The target was a tetratricopeptide repeat protein: MTIQEFKASLKENHPDPSWSVHLKSLWYDAKGDWKTAHDLVDQLTDLLSAHLHAYLHRVEGDLWNARYWYNRAKQPEFTGSLDQEWESLFQLFNKN

The starting binder was a nanobody, numbered sequentially along its chain: EVQLVESGGGLVQPGGSLRLSCAASGVTFNSYVMGWFRQAPGKGREFVATHINLGKDGRTNYADSVKGRFTISRDNAGNSVYLQMNSLRAEDTAVYYCLFRRLGGRFLEDRYDYWGQGTQVTVSS

Predicted structure:
């Protein structure tokens, strides 16, 4: 799936049910439903979920929690814009 | 368009208290953060406190320098946030700015952060 197709899906009311939890979470974030995006990964502990969890705390401005989850994800803190990180995470999750 | 009206600043002696208020109008989003930043003369704008709206529940964050002395709270019926400032110190002297931050909605053309005009807090003997 291309990033343009994923962004175009934001016109729909629901993400594609066949997508991974990570793609669904990223979709809800882009749709403006941060709570659903966060809830989808809140209880998950795998590296990809931790990375997404860190991003979501950066979105809300909770930098201490964001640092915690970047460490759990074994990733450095992202230094680009929130939009740049969103696109980077899409590419990461779309491979998996 | 989101508009913010701050109030409650003033002059107070060390050890005193003030309560800041910020009312947001034009809010059309369900997920957002409200909070307070401050700027002392010759310094950058620094984080003070935020409250995130998670629907039924909210979460607060504080800068270490104000933890235990300041309390952020929110009007459940409206889009207002309050900062109760207790045990005020000279270093708390600053212009306090209300922040409204829209969460999510990547690639929409509306801006994410809205700032108030600021309210002066002065702590001096």
């Amino acid at each position: 799936m291309t990033i343009q197709e994923f962004k175009a899906s934001l016109k729909e009311n629901h993400p594609d049910p066949s997508w991974s939890v990570h793609l669904k979470s990223l979709w809800y974030d882009a749709k403006g439903d941060w709570k659903t995006a966060h809830d989808l990964v809140d209880q998950l502990t795998d590296l990809l979920s931790a990375h997404l969890h860190a991003y979501l705390h950066r979105v809300e401005g909770d930098l201490w929690n964001a640092r915690y989850w970047y460490n759990r994800a074994k990733q450095p803190e992202f230094t680009g814009s929130l939009d740049q990180e969103w696109e980077s995470l899409f590419q990461l999750f779309n491979k998996n | 368009e989101v508009q913010l009206v701050e109030s409650g600043g003033g002059l107070v002696q060390p050890g005193g208290s003030l309560r800041l208020s910020c009312a947001a109008s034009g809010v059309t989003f369900n997920s957002y953060v409200m909070g307070w930043f401050r700027q002392a003369p010759g310094k950058g704008r620094e984080f003070v406190a935020t409250h995130i709206n998670l629907g039924k529940d909210g979460r607060t964050n504080y800068a270490d320098s104000v933890k235990g002395r300041f309390t952020i709270s929110r009007d459940n019926a409206g889009n207002s946030v309050y900062l109760q400032m207790n045990s005020l110190r000279a270093e708390d002297t600053a212009v306090y700015y209300c922040l409204f931050r829209r969460l999510g909605g990547r690639f929409l053309e509306d801006r994410y952060d809205y700032w108030g005009q600021g309210t002066q807090v002065t702590v001096s003997s």

All structures and binding effects described here were computed, and none was measured.

The first trial changed binder isoleucine 52 to proline and glycine 104 to valine. Ile52, in CDR2, had rested against target Trp34 and Glu60, while Gly104, in CDR3, had grazed target Asp29, Gly32 and Val59. Predicted binding was weaker, and the starting nanobody remained the working design. The variant could not be placed reliably on the target, but proline may have distorted its loop, or valine may have lacked room.

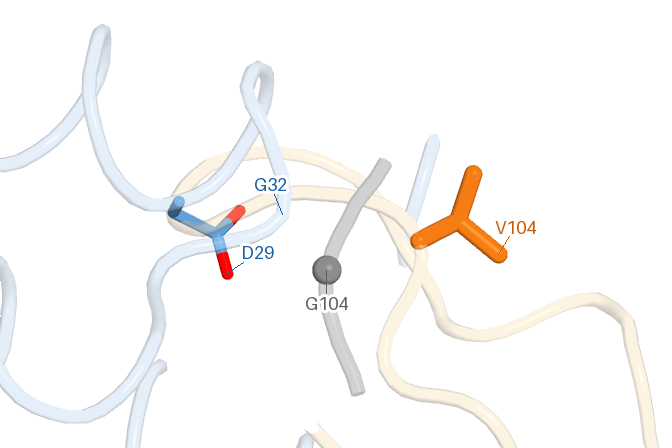
Glycine 104 to valine on the earlier pose, near target Asp29 and Gly32, with the old residue gray, the new orange and the target's blue. In every panel, a dashed line is a polar contact in that particular model; the text follows the consensus of the predictions, so the two can differ.

In the second trial, binder valine 33 went to leucine and isoleucine 52 to alanine. Val33, in CDR1, had touched target Glu60, as had the binder's Ile52, which also met target Trp34. The modelled interaction got weaker and the pair was dropped. No dependable pose emerged; enlarging one side chain while shrinking the other possibly spoiled their shared fit around the glutamate.

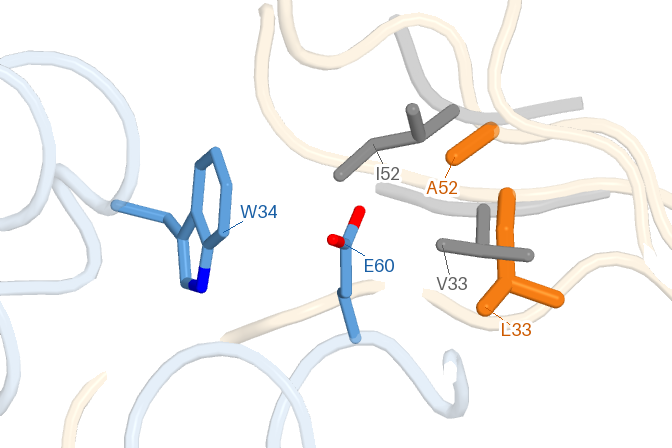
Isoleucine 52 to alanine and valine 33 to leucine, with target Trp34 and Glu60.

The third trial took binder arginine 59 to phenylalanine and phenylalanine 107 to leucine. Arg59, in CDR2, had formed salt bridges with target Glu60 and Asp62, and Phe107, in CDR3, had lain against target Lys7, Asp83, Trp86 and Glu87. Together the replacements were predicted to diminish binding. The new contacts were uncertain, though the loss of a complementary charge or of a broad aromatic face could have contributed.

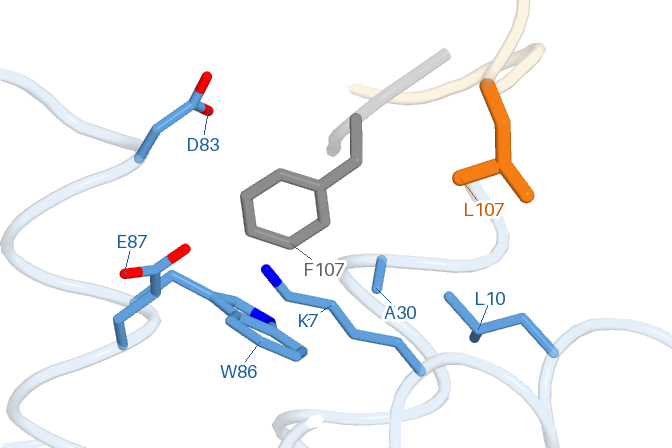
Phenylalanine 107 to leucine on the earlier pose, among target Lys7, Asp83, Trp86 and Glu87.

Both replacements of the fourth trial fell in the binder's CDR3: leucine 103 to phenylalanine and phenylalanine 107 to glycine. The leucine had nestled among target Trp34, Val59 and Glu60, and the original phenylalanine had covered the patch around target Trp86. The combination was predicted to be harmful. Its geometry stayed unresolved, but glycine would presumably have left one patch bare, while the added ring may have crowded the other.

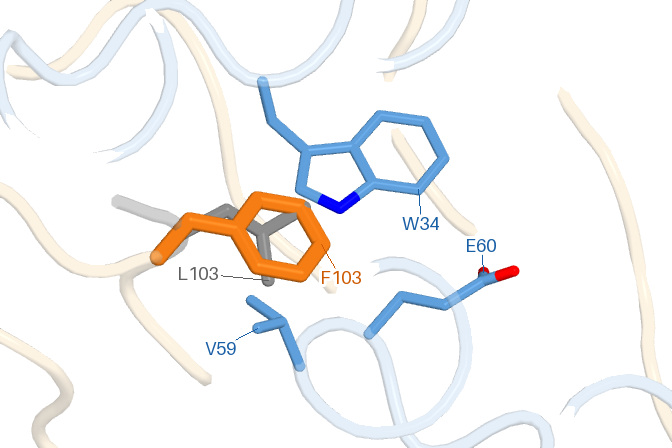
Leucine 103 to phenylalanine on the earlier pose, beside target Trp34, Val59 and Glu60.

The fifth trial altered CDR1, changing serine 31 to glycine and valine 33 to serine. The serine had brushed target Gly32, Trp34 and Lys35, and the valine had leaned on target Glu60. Predicted binding came out weaker, with no trustworthy arrangement of the complex. Both replacements removed side-chain atoms, which may have loosened this loop's fit.

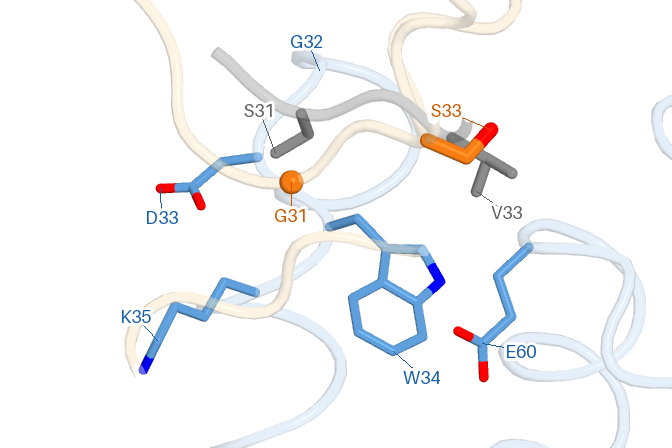
Serine 31 to glycine and valine 33 to serine, with target Gly32, Trp34, Lys35 and Glu60.

Binder glycine 55 to glutamate was paired with leucine 103 to phenylalanine in the sixth trial. Gly55, in CDR2, had made no lasting contact, whereas the leucine had met target Trp34, Val59 and Glu60. The modelled interaction again became weaker, and no firm contacts could be assigned. A second setback involving phenylalanine at binder position 103 suggested that the ring fitted poorly, although it was never tried alone.

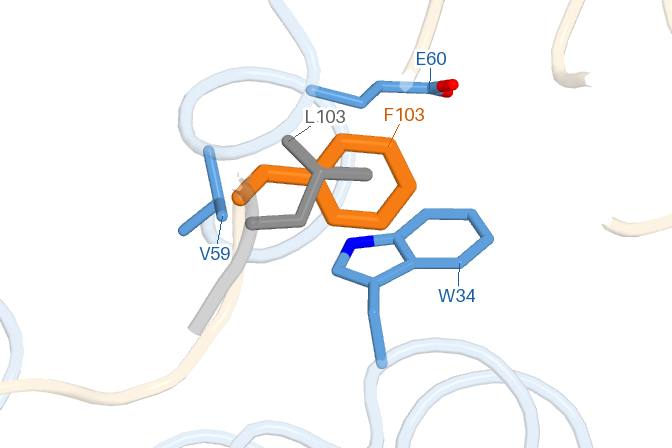
Leucine 103 to phenylalanine, with target Trp34, Val59 and Glu60.

The seventh trial changed binder serine 31 to alanine and glycine 104 to alanine. Each had made only glancing contacts, including one with target Gly32. These small replacements were predicted to be harmful. The pose was uncertain, and such light original contacts did not explain the result. One possibility was that CDR3 needed the backbone freedom peculiar to glycine.

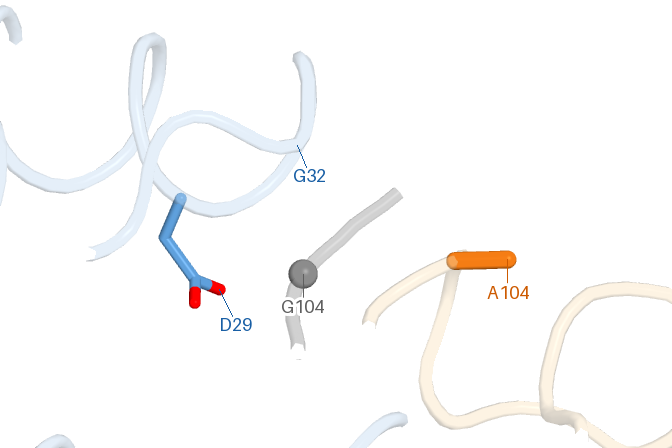
Glycine 104 to alanine on the earlier pose, near target Asp29 and Gly32.

The eighth trial added positive charge to the binder through serine 31 to lysine and phenylalanine 107 to arginine. The serine had skimmed target Lys35, and the ring had contacted target Lys7, Asp83, Trp86 and Glu87. Weaker binding was predicted, without a settled pose. Although acidic partners were available, each new charge may also have been repelled by a target lysine.

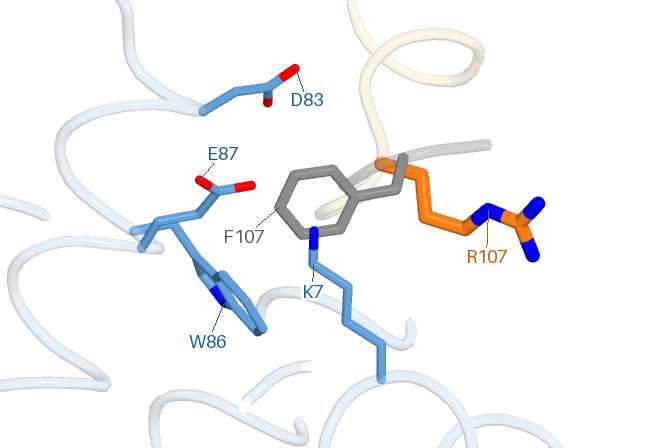
Phenylalanine 107 to arginine on the earlier pose, among target Lys7, Asp83, Trp86 and Glu87.

In the ninth trial, binder valine 33 went to asparagine and leucine 103 to glycine. Both had pressed against target Glu60, with the leucine also reaching target Trp34 and Val59. The pair was predicted to diminish binding. No reliable structure resulted, but lost nonpolar packing was a plausible cause, since even glutamate offers a hydrocarbon stem to pack against.

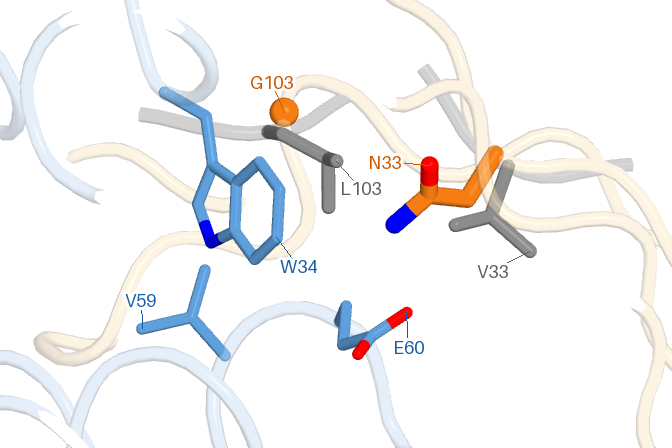
Leucine 103 to glycine and valine 33 to asparagine on the earlier pose, with target Trp34, Val59 and Glu60.

The tenth trial combined binder leucine 54 to aspartate with glycine 104 to leucine. Leu54, in CDR2, had sat on target Trp34, and the glycine had lain close to target Asp29 and Gly32. The modelled interaction got weaker, so the starting nanobody was still the working design. The variant's placement was unclear. Aspartate may have suited the tryptophan surface poorly, or binder position 104 may have had no space for a side chain, consistent with the valine and alanine variants.

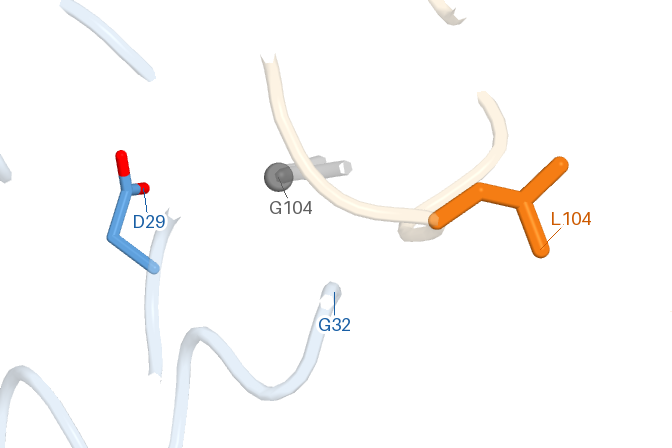
Glycine 104 to leucine on the earlier pose, near target Asp29 and Gly32.

The eleventh trial changed binder arginine 59 to glutamine and glycine 105 to arginine. Arg59 had paired with target Glu60 and Asp62, and Gly105, in CDR3, had made backbone-to-backbone hydrogen bonds with target Asp29 and Ala30. Predicted binding was much stronger, and this variant became the working design. Binder Arg105 lay along target Ala30 and Lys31, while binder Gln59 only grazed target His57, Asp62 and Asn65. Elsewhere, binder Ser31 gained hydrogen bonds to the backbone of target Gly32 and Trp34, and the backbone of binder Phe107 gained one to target Asp83. The added packing and hydrogen bonds apparently outweighed the lost salt bridges, though neither replacement was tested separately.

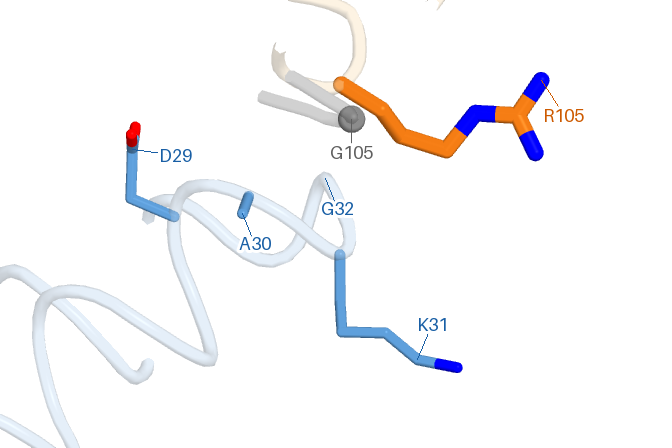
Glycine 105 to arginine, with target Asp29, Ala30, Lys31 and Gly32.

The twelfth trial took binder isoleucine 52 to phenylalanine and arginine 105 to isoleucine. The former had contacted target Trp34 and Glu60, the latter target Ala30 and Lys31. The modelled interaction got far weaker, and neither replacement was kept. Binder Phe52 retained the same partners and binder Ile105 met target Leu10 and Lys31, but the nanobody shifted. Its Phe37 and Phe47 came against target Gly61, while its Ser31, Leu54 and Leu103 all lost contacts with target Trp34. The larger ring may have pushed those residues off the tryptophan, although losing the arginine could also have moved the binder.

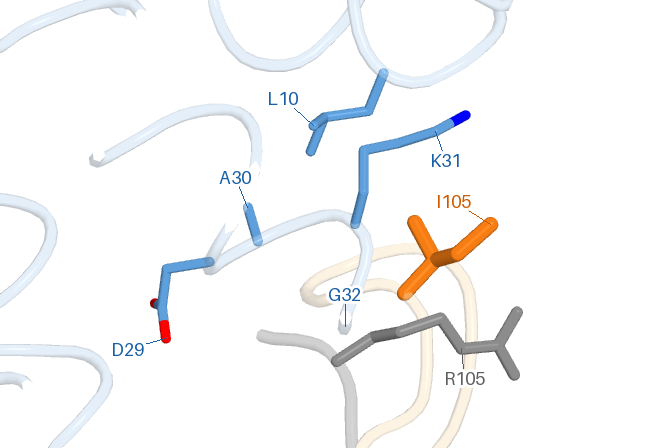
Arginine 105 to isoleucine, with target Leu10, Ala30 and Lys31.

Binder leucine 54 to tyrosine and arginine 105 to histidine made up the thirteenth trial. The leucine had touched target Trp34, and the arginine had stretched across target Ala30 and Lys31. This pair was predicted to be very harmful. No convincing pose was found; tyrosine may have been too bulky, or histidine too short and rigid to reproduce the arginine's packing.

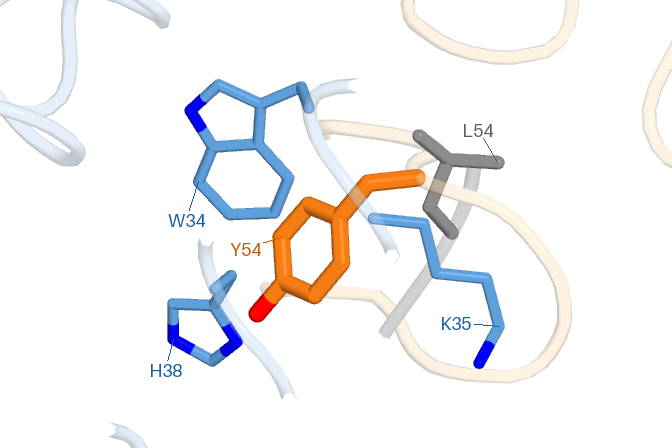
Leucine 54 to tyrosine on the earlier pose, beside target Trp34, Lys35 and His38.

The fourteenth trial changed binder leucine 54 to alanine and glutamine 59 to arginine. The leucine had rested on target Trp34, and the glutamine had been in slight contact with target His57, Asp62 and Asn65. The replacements were predicted to boost binding, and both entered the working design. The binder's restored Arg59 regained its salt bridges to target Glu60 and Asp62 and hydrogen-bonded to target His57. Binder Ala54 still touched target Trp34, and the backbone of neighboring Gly55 now formed hydrogen bonds with target Lys35 and Asp39. The smaller side chain may have let CDR2 settle closer, but its share could not be separated from that of the recovered charge.

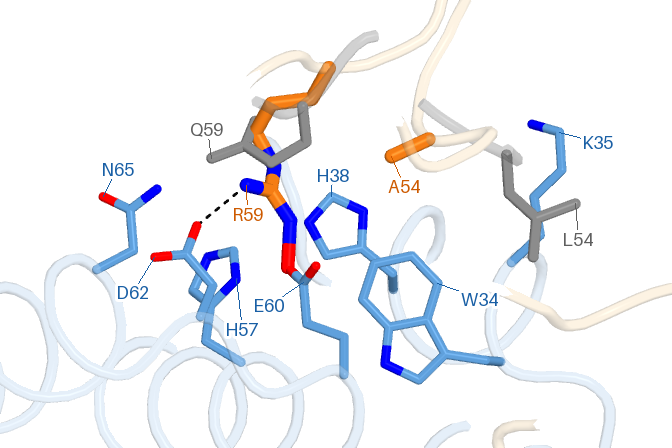
Glutamine 59 to arginine and leucine 54 to alanine, with target Trp34, Lys35, His57, Glu60 and Asp62.

In the fifteenth trial, binder arginine 59 went to tryptophan and arginine 101 to leucine. The first had engaged target His57, Glu60 and Asp62, and the second, in CDR3, had hydrogen-bonded to the backbone of target Glu60. Predicted binding was far weaker. The complex could not be modelled with confidence, but removing two positive hydrogen-bond donors probably left this acidic region poorly matched.

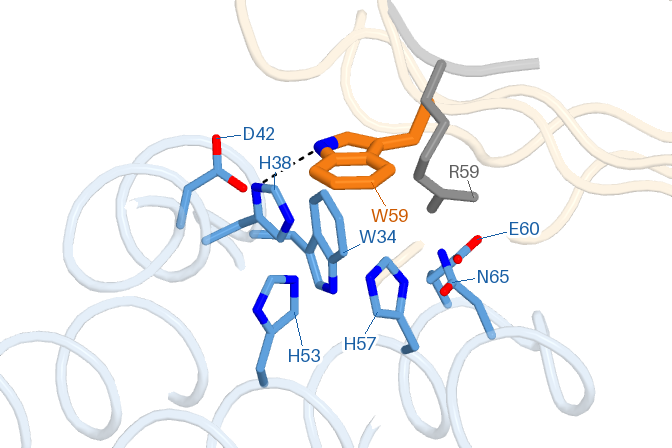
Arginine 59 to tryptophan, with target Trp34, His38, His57, Glu60 and Asn65.

The sixteenth trial changed binder arginine 105 to serine and arginine 106 to lysine. Arg105 had covered target Ala30 and Lys31. Its CDR3 neighbor Arg106 had formed salt bridges with target Asp29 and Asp83, a backbone hydrogen bond with target Ala30, and packing contacts that included target Leu82 and Trp86. The pair was predicted to diminish binding sharply, leaving no clear pose. Lysine kept the charge but perhaps could not span both aspartates as a forked guanidinium group could, and serine offered little packing surface.

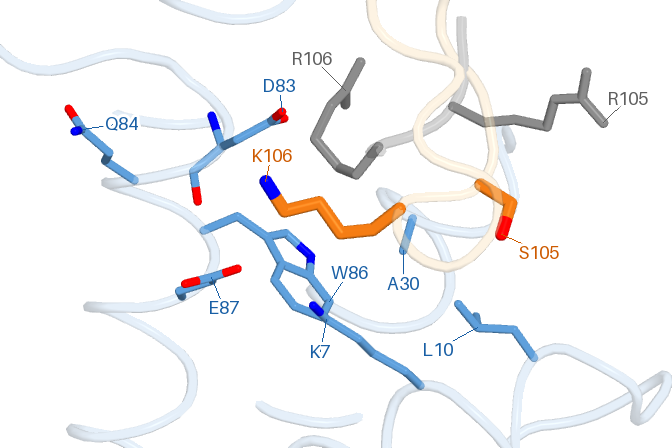
Arginine 106 to lysine and arginine 105 to serine, with target Ala30, Asp83 and Trp86.

The seventeenth trial paired binder alanine 54 to serine with phenylalanine 107 to lysine. The alanine had met target Trp34, and the phenylalanine had occupied the patch formed by target Lys7, Asp83, Trp86 and Glu87. The modelled interaction became much weaker. New contacts could not be established, but both replacements put polar groups where nonpolar ones had faced a tryptophan, which likely cost packing.

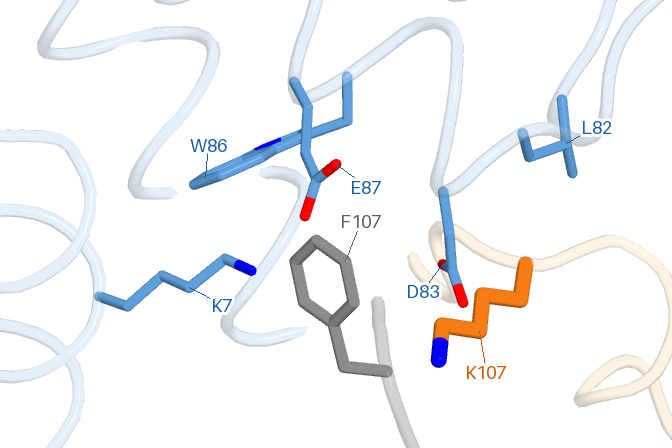
Phenylalanine 107 to lysine on the earlier pose, among target Lys7, Asp83, Trp86 and Glu87.

The eighteenth trial took binder arginine 105 to serine and arginine 111 to lysine. Arg105 had lain on target Ala30 and Lys31, while Arg111, also in CDR3, had hydrogen-bonded to the backbone of target Val59 and touched target Leu82. Much weaker binding was predicted, and the working design was retained. The binding mode was uncertain, though the shorter side chains may have fallen short of their former partners.

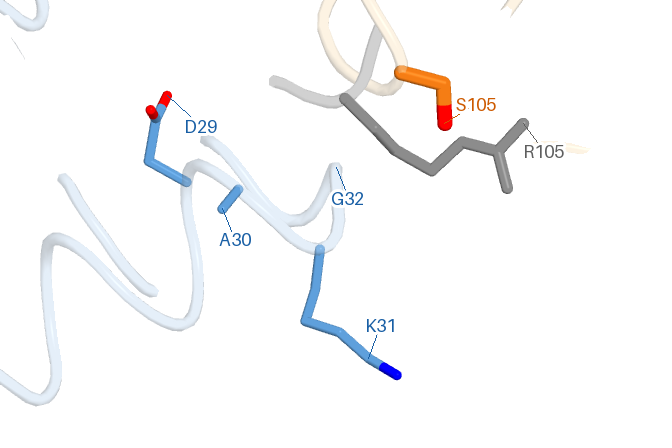
Arginine 105 to serine on the earlier pose, with target Asp29, Ala30, Lys31 and Gly32.

The best design overall came from the fourteenth trial. It differed from the start only by leucine 54 to alanine and glycine 105 to arginine, yet its predicted binding was far stronger and its interface was modelled with confidence.

Its sequence was: EVQLVESGGGLVQPGGSLRLSCAASGVTFNSYVMGWFRQAPGKGREFVATHINAGKDGRTNYADSVKGRFTISRDNAGNSVYLQMNSLRAEDTAVYYCLFRRLGRRFLEDRYDYWGQGTQVTVSS

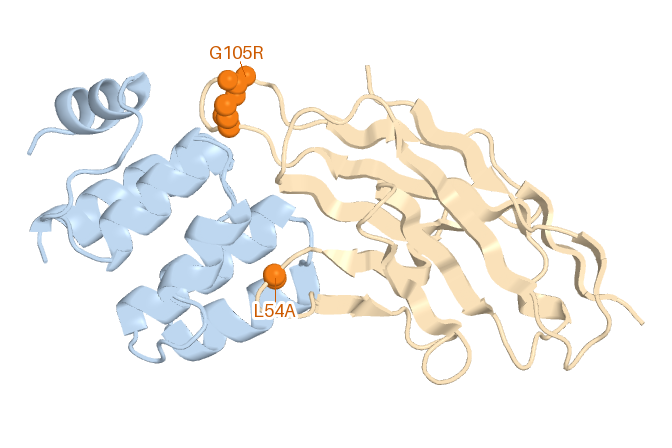
The final complex, with the target pale blue, the binder pale orange and the side chains that differ from the start as orange spheres.

Taken together, the predictions favored nonpolar packing on two target tryptophans, surrounded by arginines. Binder Ile52, Ala54 and Leu103 supplied aliphatic contacts to target Trp34, and binder Phe107 set an aromatic ring against target Trp86. The binder's Arg59 matched target Glu60 and Asp62, and its Arg106 matched target Asp29 and Asp83. Its Arg105 provided a long side chain for packing on target Ala30 and Lys31, while its Ser31, Arg101 and Arg111 hydrogen-bonded to the target backbone. The favored design also kept glycine at binder positions 55 and 104.

The predictions disfavored variants with aromatic rings at binder positions 52, 54, 59 or 103, a side chain at 104, a nonaromatic residue at 107, isoleucine, histidine or serine at 105, or lysine at 106 or 111. Because every trial changed two residues, each of these single-position preferences remained an inference.